Mutations in a nanobody directed at a GTP-binding protein

The target is a GTP-binding protein with the sequence: MSDTKKPEKPLVLKVLTAGEGGVGKTTLLHRYIEGEFQANTKMTIGVQFFLKELELNSKKVILQIWDFGGQERFRMLLKSYANGAKGALLLFDLTRPLTLDRIDEWVNICRSDDPDLPIIFLGTKFDLKDQVSIEDDYILEFVERFNLVTYLKTSSKSGRNVHKSFEILSENILKHLELI

The starting nanobody, numbered sequentially along its chain, is: QVQLQESGGGLVQPGSSLRLSCAASGFTFSEEEMHWVRQAPGKGPEWVSIISEDGDYTNYATSVKGRFSISRDNPSKTLYLQMNSLRPEDSAVYYCARGPIPSPRKLRELSKGYRGQGTQVTVSS

Predicted starting complex, target first:
């Protein structure tokens, strides 16, 4: 049993942020990075990604977070960007039910390299909750149908569940990779 | 040590009311959304209701909407479910659960600390 070599090196995890245009993908990332956005922004093939360090279960992790914002119409390109991803946040807008219409296509993009990729389902803009009319058991049907990890309601304005979304995703990626 | 303990179940007639309680300890209760889920014999788990951290948002499964009311008291770290107009199909073991809504398939896999042991509700004519 000598496979413990280099246990202290940070683990780099590529993660995606996906969903229809206008659901708040970039805004979520801005809130999560909180003041580190400019320093951590990288460009590759017209898509930005961000680096964020965190520690989970005594493991140092670096999230490489790919923002699909602004590129939603280029399906073949997004499938290429999904190569090597270890997890995804899939966003829809709680105030705009039509942002649920193509969830199957987004799941397919995110899972183009790994059919069992962990995906967290995020209902965004919860700060506008008086405009939310989508039933939670309807949303849970998507979670079941696509074997998503879980469903959270987020607000980038208040910060509700923003950090928790990345924490839960990261934990599930580590479980999926059998590292915890 | 995280613990959730449900109580208040029992055997009642159709049309009756019951109030379930869930006592929480070992985590910051006021920072967690809370849920009720239920499981009838021979069936998969069914999500019932959610309440947000501050109690400002609640929602219900369509099967119980209008009859059930979720509430919480953060100082006493207690979650409640008021169940009115009970029907035989409401018979189940009821669990409180903390954190995000799990997928229906994963409700049975929740470790201790994310759900309690449950309380039996039986509605029988």
């Amino acid at each position: 049993m000598s496979d413990t070599k280099k246990p202290e090196k940070p683990l780099v995890l590529k993660v995606l942020t996906a969903g229809e245009g206008g659901v708040g993908k970039t805004t979520l990332l801005h809130r999560y990075i909180e003041g580190e956005f400019q320093a951590n922004t990288k460009m590759t093939i017209g898509v930005q990604f961000f680096l964020k360090e965190l520690e989970l279960n005594s493991k140092k992790v670096i999230l490489q977070i790919w923002d699909f914002g602004g590129q939603e119409r280029f399906r073949m390109l997004l499938k290429s960007y999904a190569n090597g991803a270890k997890g995804a946040l899939l966003l829809f807008d709680l105030t705009r039910p039509l942002t649920l219409d193509r969830i199957d296509e987004w799941v397919n993009i995110c899972r183009s390299d790994d059919p069992d990729l962990p995906i967290i389902f995020l209902g965004t803009k919860f700060d506008l909750k008086d405009q939310v009319s989508i039933e939670d058991d309807y949303i849970l049907e998507f979670v079941e149908r696509f074997n998503l990890v879980t469903y959270l309601k987020t607000s980038s304005k208040s910060g509700r569940n923003v950090h928790k979304s990345f924490e839960i995703l990261s934990e599930n990626i580590l479980k999926h990779l059998e590292l915890i | 040590q995280v613990q959730l303990q449900e109580s208040g179940g029992g055997l009642v007639q159709p049309g009756s009311s019951l109030r379930l309680s869930c006592a929480a300890s070992g985590f910051t209760f006021s920072e967690e959304e809370m849920h009720w889920v239920r499981q009838a014999p021979g069936k998969g788990p069914e999500w019932v209701s959610i309440i947000s951290e501050d109690g400002d948002y609640t929602n219900y499964a369509t099967s119980v909407k209008g009859r059930f009311s979720i509430s919480r008291d953060n100082p006493s770290k207690t979650l409640y479910l008021q169940m009115n107009s009970l029907r035989p199909e409401d018979s189940a073991v009821y669990y409180c659960a903390r954190g995000p809504i799990p997928s229906p398939r994963k409700l049975r896999e929740l470790s201790k600390g994310y759900r309690g042991q449950g309380t039996q509700v039986t509605v029988s004519s």

No experiments are involved, and all structures and binding effects are computational predictions.

With P100L, the binder is expected to bind less tightly than the starting design. In CDR3, P100 rests against target T150, L152 and I168. The leucine candidate cannot be placed reliably, so its contacts are unknown, and the starting design remains the current lead.

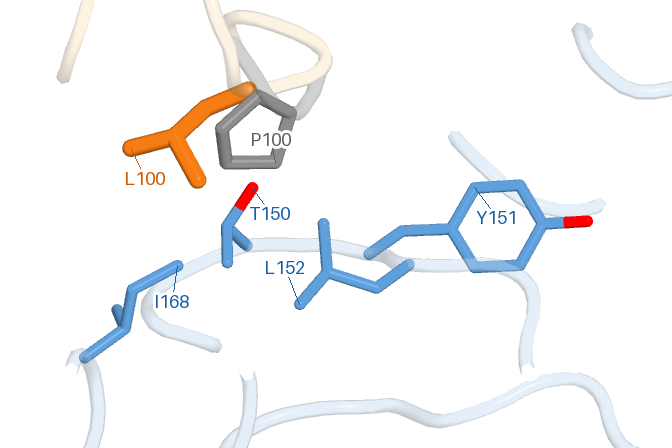
Binder mutation P100L, with the old side chain gray, the new one orange and target T150, Y151, L152 and I168 blue. These views use one predicted model apiece and draw its polar contacts as dashes; the text follows the consensus of the predictions, so the two can differ.

Here E33D lowers predicted binding. E33, in CDR1, forms a salt bridge with target R160. Aspartate keeps the charge but is one methylene shorter and may not reach as well, although no dependable model of this candidate confirms that.

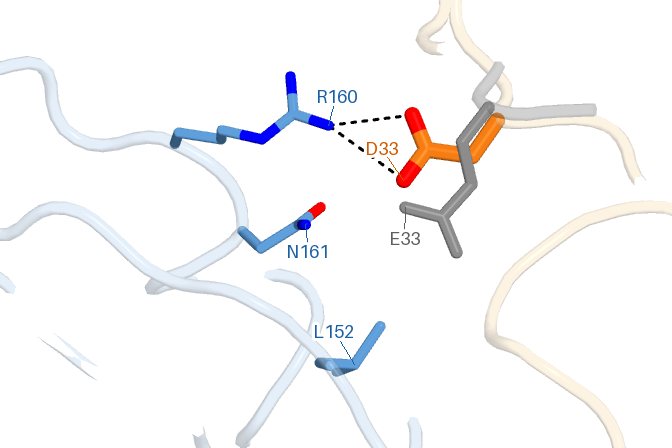
E33D with target L152, R160 and N161.

The S52T variant, set against the current lead, is predicted to be a stronger binder. S52, in CDR2, only grazes target R160, whereas threonine lies against target F126. Its added methyl group plausibly offers the aromatic ring a nonpolar partner. S52T is carried forward.

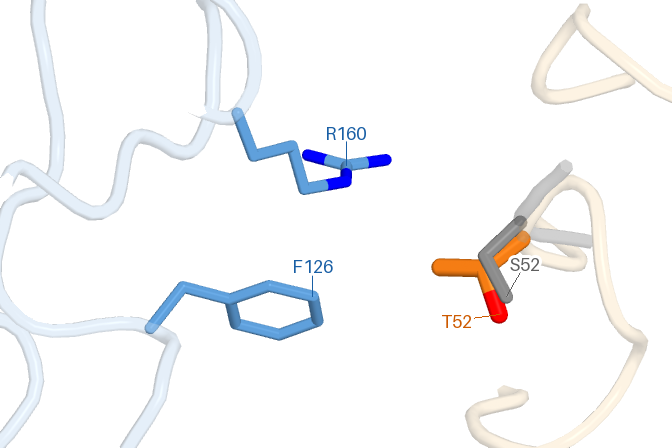
S52T with target F126 and R160.

If the binder undergoes K106W, its complex with the target is expected to form less readily. This CDR3 lysine hydrogen-bonds to target N147, while tryptophan finds no lasting partner. Binder residues 33, 52 and 101 gain contacts, but binder S103 and R105 lose contacts with target V143 and E144, suggesting a disturbed loop.

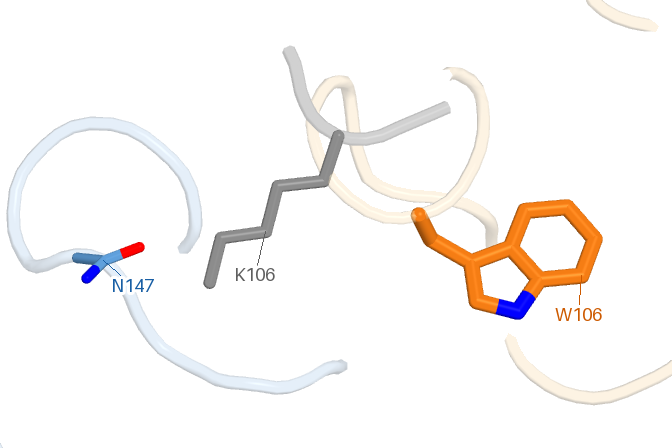
K106W with target N147.

Relative to the current lead, which now contains T52, P100L makes the modelled interaction weaker. Leucine keeps the proline's contact with target T150 but gives up L152 and I168. Binder S103 and R105 also lose contacts, and a new hydrogen bond from binder E33 to target N161 apparently does not compensate.

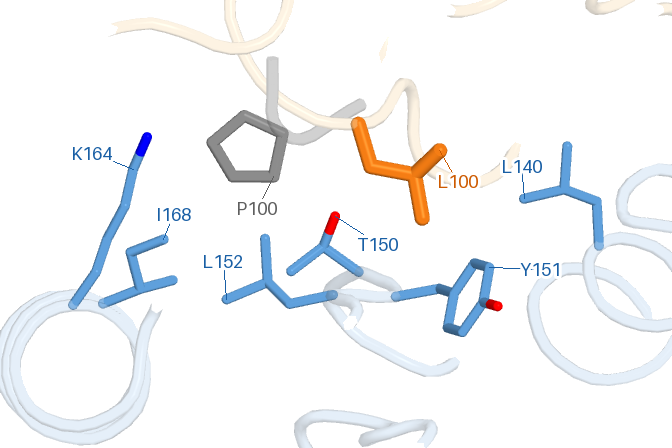
P100L among target residues including T150, L152 and I168.

Bearing E33D alongside T52, the binder is predicted to bind much less strongly. Again the aspartate candidate yields no trustworthy structure. The repeated result suggests that negative charge alone cannot replace the glutamate's salt bridge to target R160.

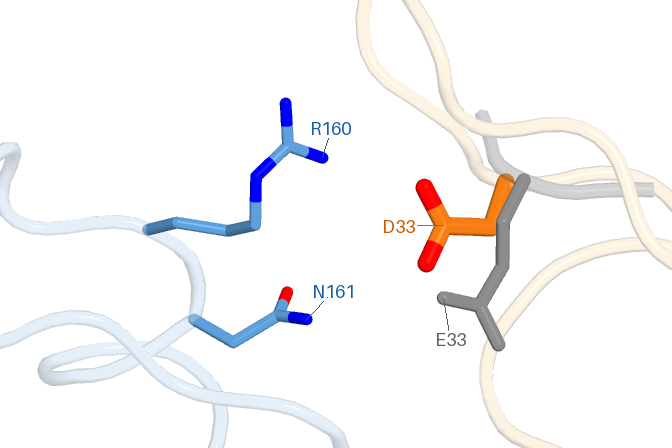
E33D with target R160 and N161.

With E32M, the binder is expected to bind less tightly. E32, in CDR1, forms a salt bridge with target K164, which the uncharged methionine scarcely contacts. Loss of the charge pair is the likely cause, though binder R105 also loses its hydrogen bond to the backbone of target E144.

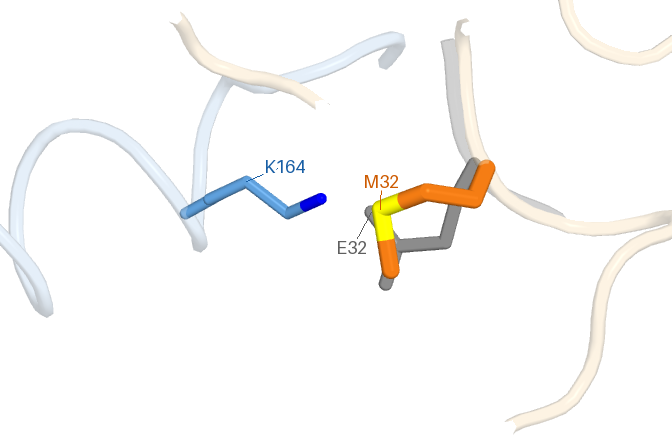
E32M with target K164.

Here P100Q sharply lowers computed binding. A flexible, polar glutamine probably suits the largely nonpolar patch of target T150, L152 and I168 less well than the compact proline ring does. Its placement is too uncertain to assign new contacts.

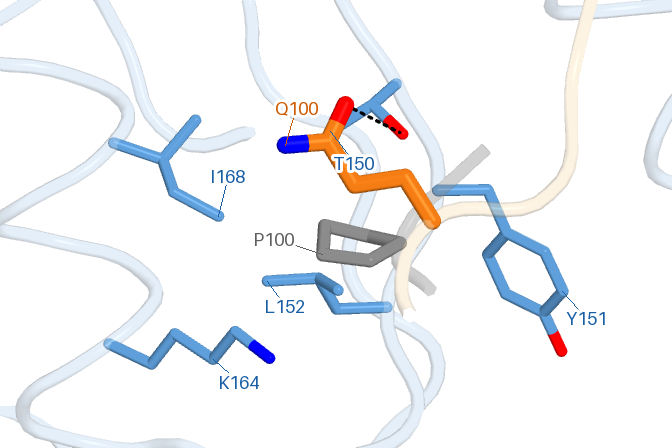
P100Q among target residues including T150, L152 and I168.

The E33A variant, set against the current lead, is a far weaker binder in the prediction. Alanine removes the carboxylate that pairs with target R160, and no reliable binding arrangement emerges. Together with E33D, this implies that both charge and reach matter.

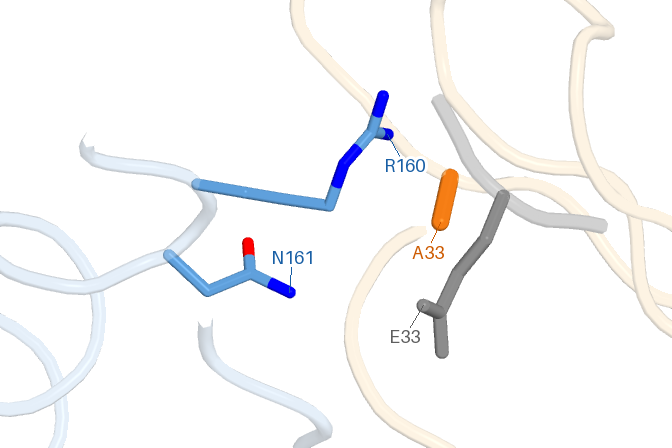
E33A with target R160 and N161.

If the binder undergoes P100S, the complex is predicted to form less readily. Serine still meets target T150 and L152 but not I168. Binder E33 gains a hydrogen bond to target N161, while binder R105 loses contacts with target E144. Since leucine, glutamine and serine all fall short, proline may contribute by constraining CDR3 as well as by packing.

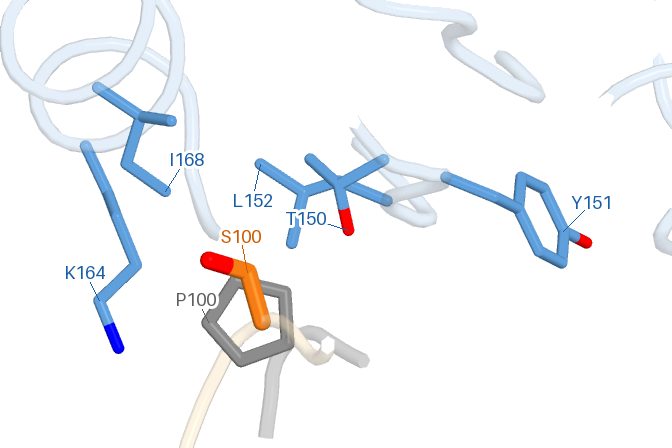
P100S among target residues including T150, L152 and I168.

Relative to the current lead, Y57H makes the predicted interaction much weaker. The CDR2 tyrosine lies against target F126, K129 and K153, whereas histidine retains only F126. The smaller, more polar ring seems unable to cover the aliphatic portions of the two lysines.

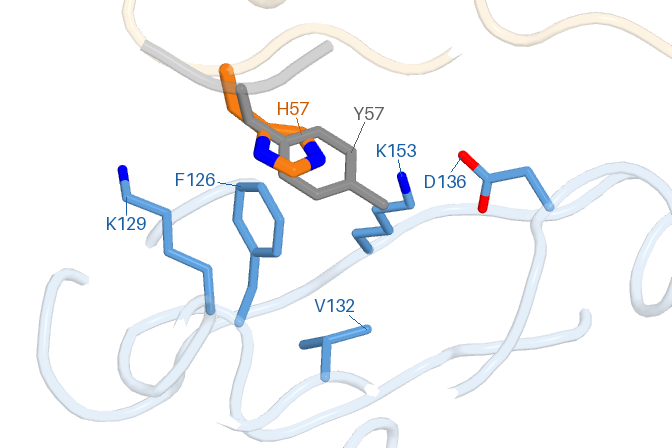
Y57H among target residues including F126, K129 and K153.

Bearing G99I, the binder is expected to bind the target more strongly. This CDR3 glycine makes no persistent contact, while isoleucine settles against target T150. Binder P100 moves from target T150 and L152 to L140, and binder W47 loses its contact with target D137. New hydrogen bonds join binder E33 to target N161 and the backbone of binder R98 to target K164. The gain may reflect both added nonpolar surface and a repositioned loop. G99I joins S52T in the current lead.

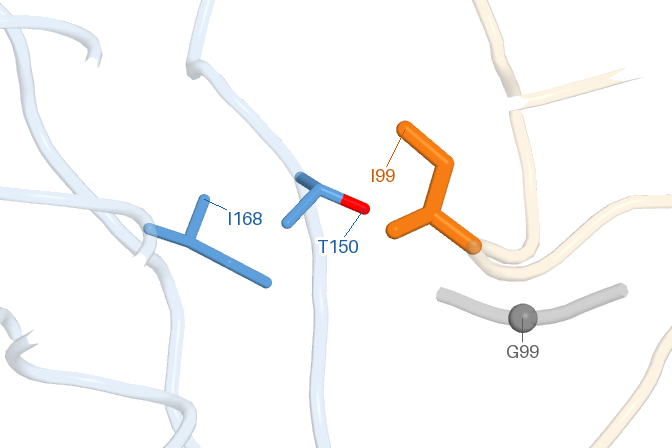
G99I with target T150 and I168.

Here I50D greatly lowers predicted binding. I50, in CDR2, makes only marginal contact with target D136 and K153. Aspartate forms a salt bridge with K153 but also brings its negative charge close to D136. Repulsion, perhaps with the cost of stripping water from a carboxylate, appears to outweigh both that bridge and a new contact between binder N59 and target D136.

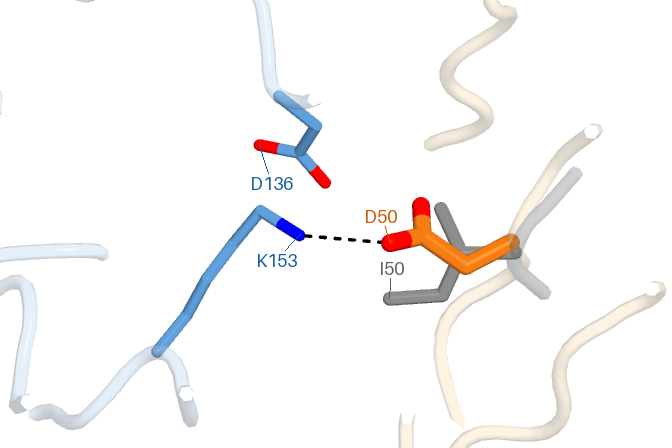
I50D with target D136 and K153.

The E32T variant, set against the current lead, is modelled as a weaker binder. The salt bridge to target K164 dwindles to a glancing contact, although binder T52 gains contact with target R160. Neither polar threonine nor nonpolar methionine replaces glutamate, which points to charge as the useful property.

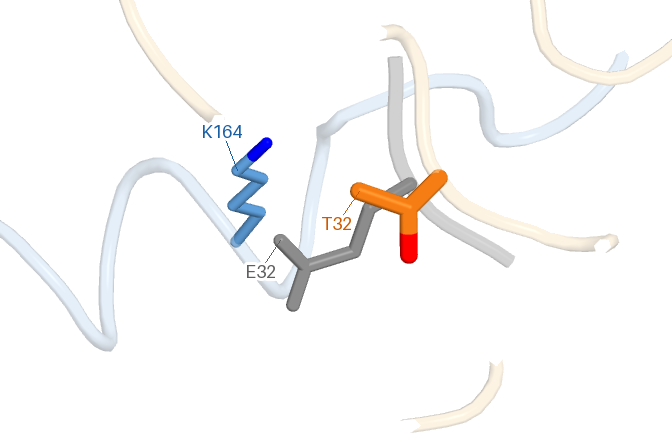
E32T with target K164.

If the binder undergoes N59F, the complex is expected to form far less readily. In the current lead, this CDR2 asparagine only brushes target D136. Phenylalanine instead reaches target F126, while binder Y57 loses its own contact there, so the two rings may compete for one surface. Binder R98 also comes near the like charge of target K164.

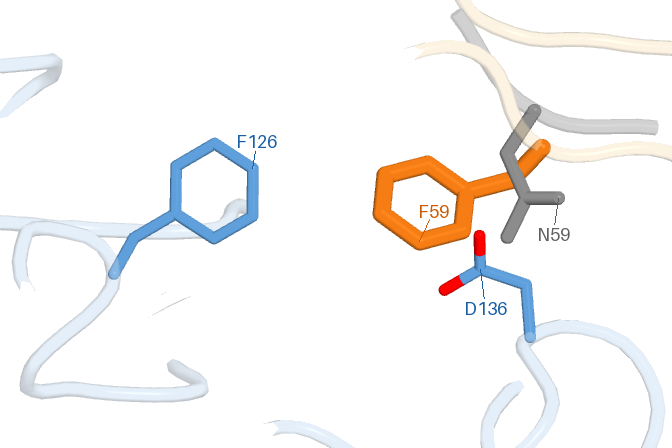
N59F with target F126 and D136.

Relative to the current lead, Y57W makes the computed interaction stronger. Tryptophan contacts the same target residues as tyrosine, F126, K129 and K153, so new partners do not explain the gain. Its broader ring may cover them more fully, consistent with the loss seen for the smaller histidine. Y57W is kept with S52T and G99I.

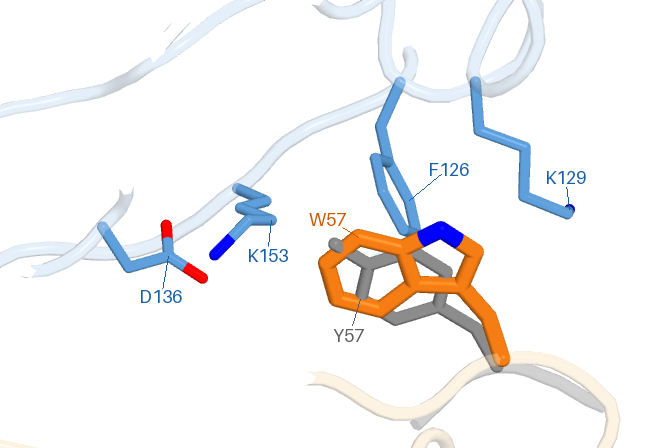
Y57W with target F126, K129, D136 and K153.

Bearing R98S, the binder is predicted to bind less strongly. Arginine and serine at this CDR3 position both hydrogen-bond to target K164 through their backbone, so the contacts leave the result unexplained.

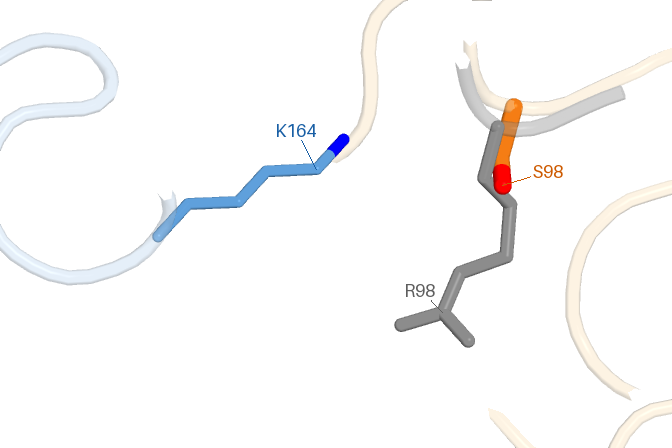
R98S with target K164.

With K106W, the binder is expected to bind about as tightly as the current lead. The lysine now hydrogen-bonds to target N147 and the backbone of L148 and lies along L148 and V149, while tryptophan keeps only V149. That nonpolar contact, absent from the earlier K106W candidate, may offset the lost bonds. The mutation is not retained.

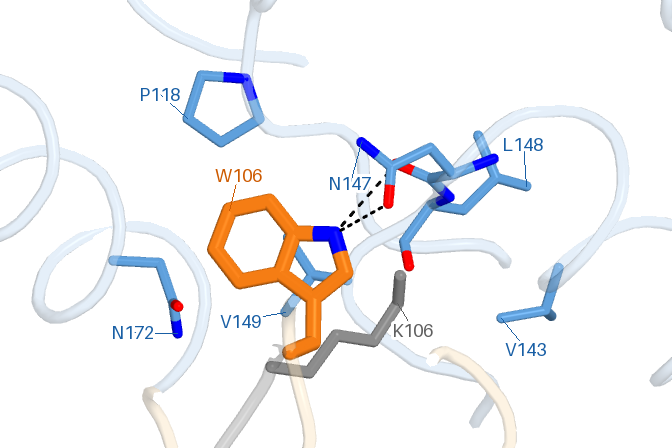
K106W among target residues including N147, L148 and V149.

The best design combines S52T, Y57W and G99I and is predicted to bind far more strongly than the starting nanobody, with a confidently modelled interface.

Its sequence is: QVQLQESGGGLVQPGSSLRLSCAASGFTFSEEEMHWVRQAPGKGPEWVSIITEDGDWTNYATSVKGRFSISRDNPSKTLYLQMNSLRPEDSAVYYCARIPIPSPRKLRELSKGYRGQGTQVTVSS

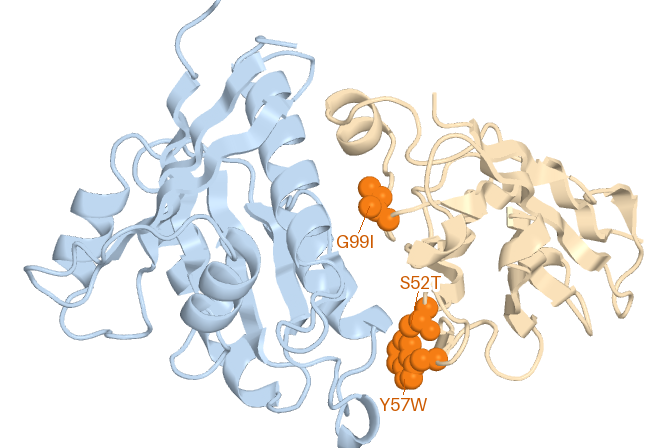
The whole final complex, with the target pale blue, the binder pale orange and the side chains changed by S52T, Y57W and G99I as orange spheres.

The predictions favor a binder that meets this target's basic residues with acidic ones. Glutamate is preferred at binder position 32, facing target K164, and at position 33, facing target R160, where even aspartate falls short. Binder E53, D56 and K65 add salt bridges to target R160, K129 and E135, respectively, although no candidate tests them. Around target F126, the favored binder residues are threonine at 52 and a large aromatic at 57, where tryptophan also covers target K129 and K153.

In CDR3, the predictions favor isoleucine at 99 and proline at 100, which together with binder I101 form a nonpolar stretch against target L140, V143, T150 and Y151. Arginine is preferred to serine at 98, and tryptophan offers no advantage over lysine at 106. The changes to avoid are neutralizing the CDR1 glutamates, replacing the proline at 100, shrinking the ring at 57, adding a bulky aromatic at 59, and placing an acid at 50 beside target D136.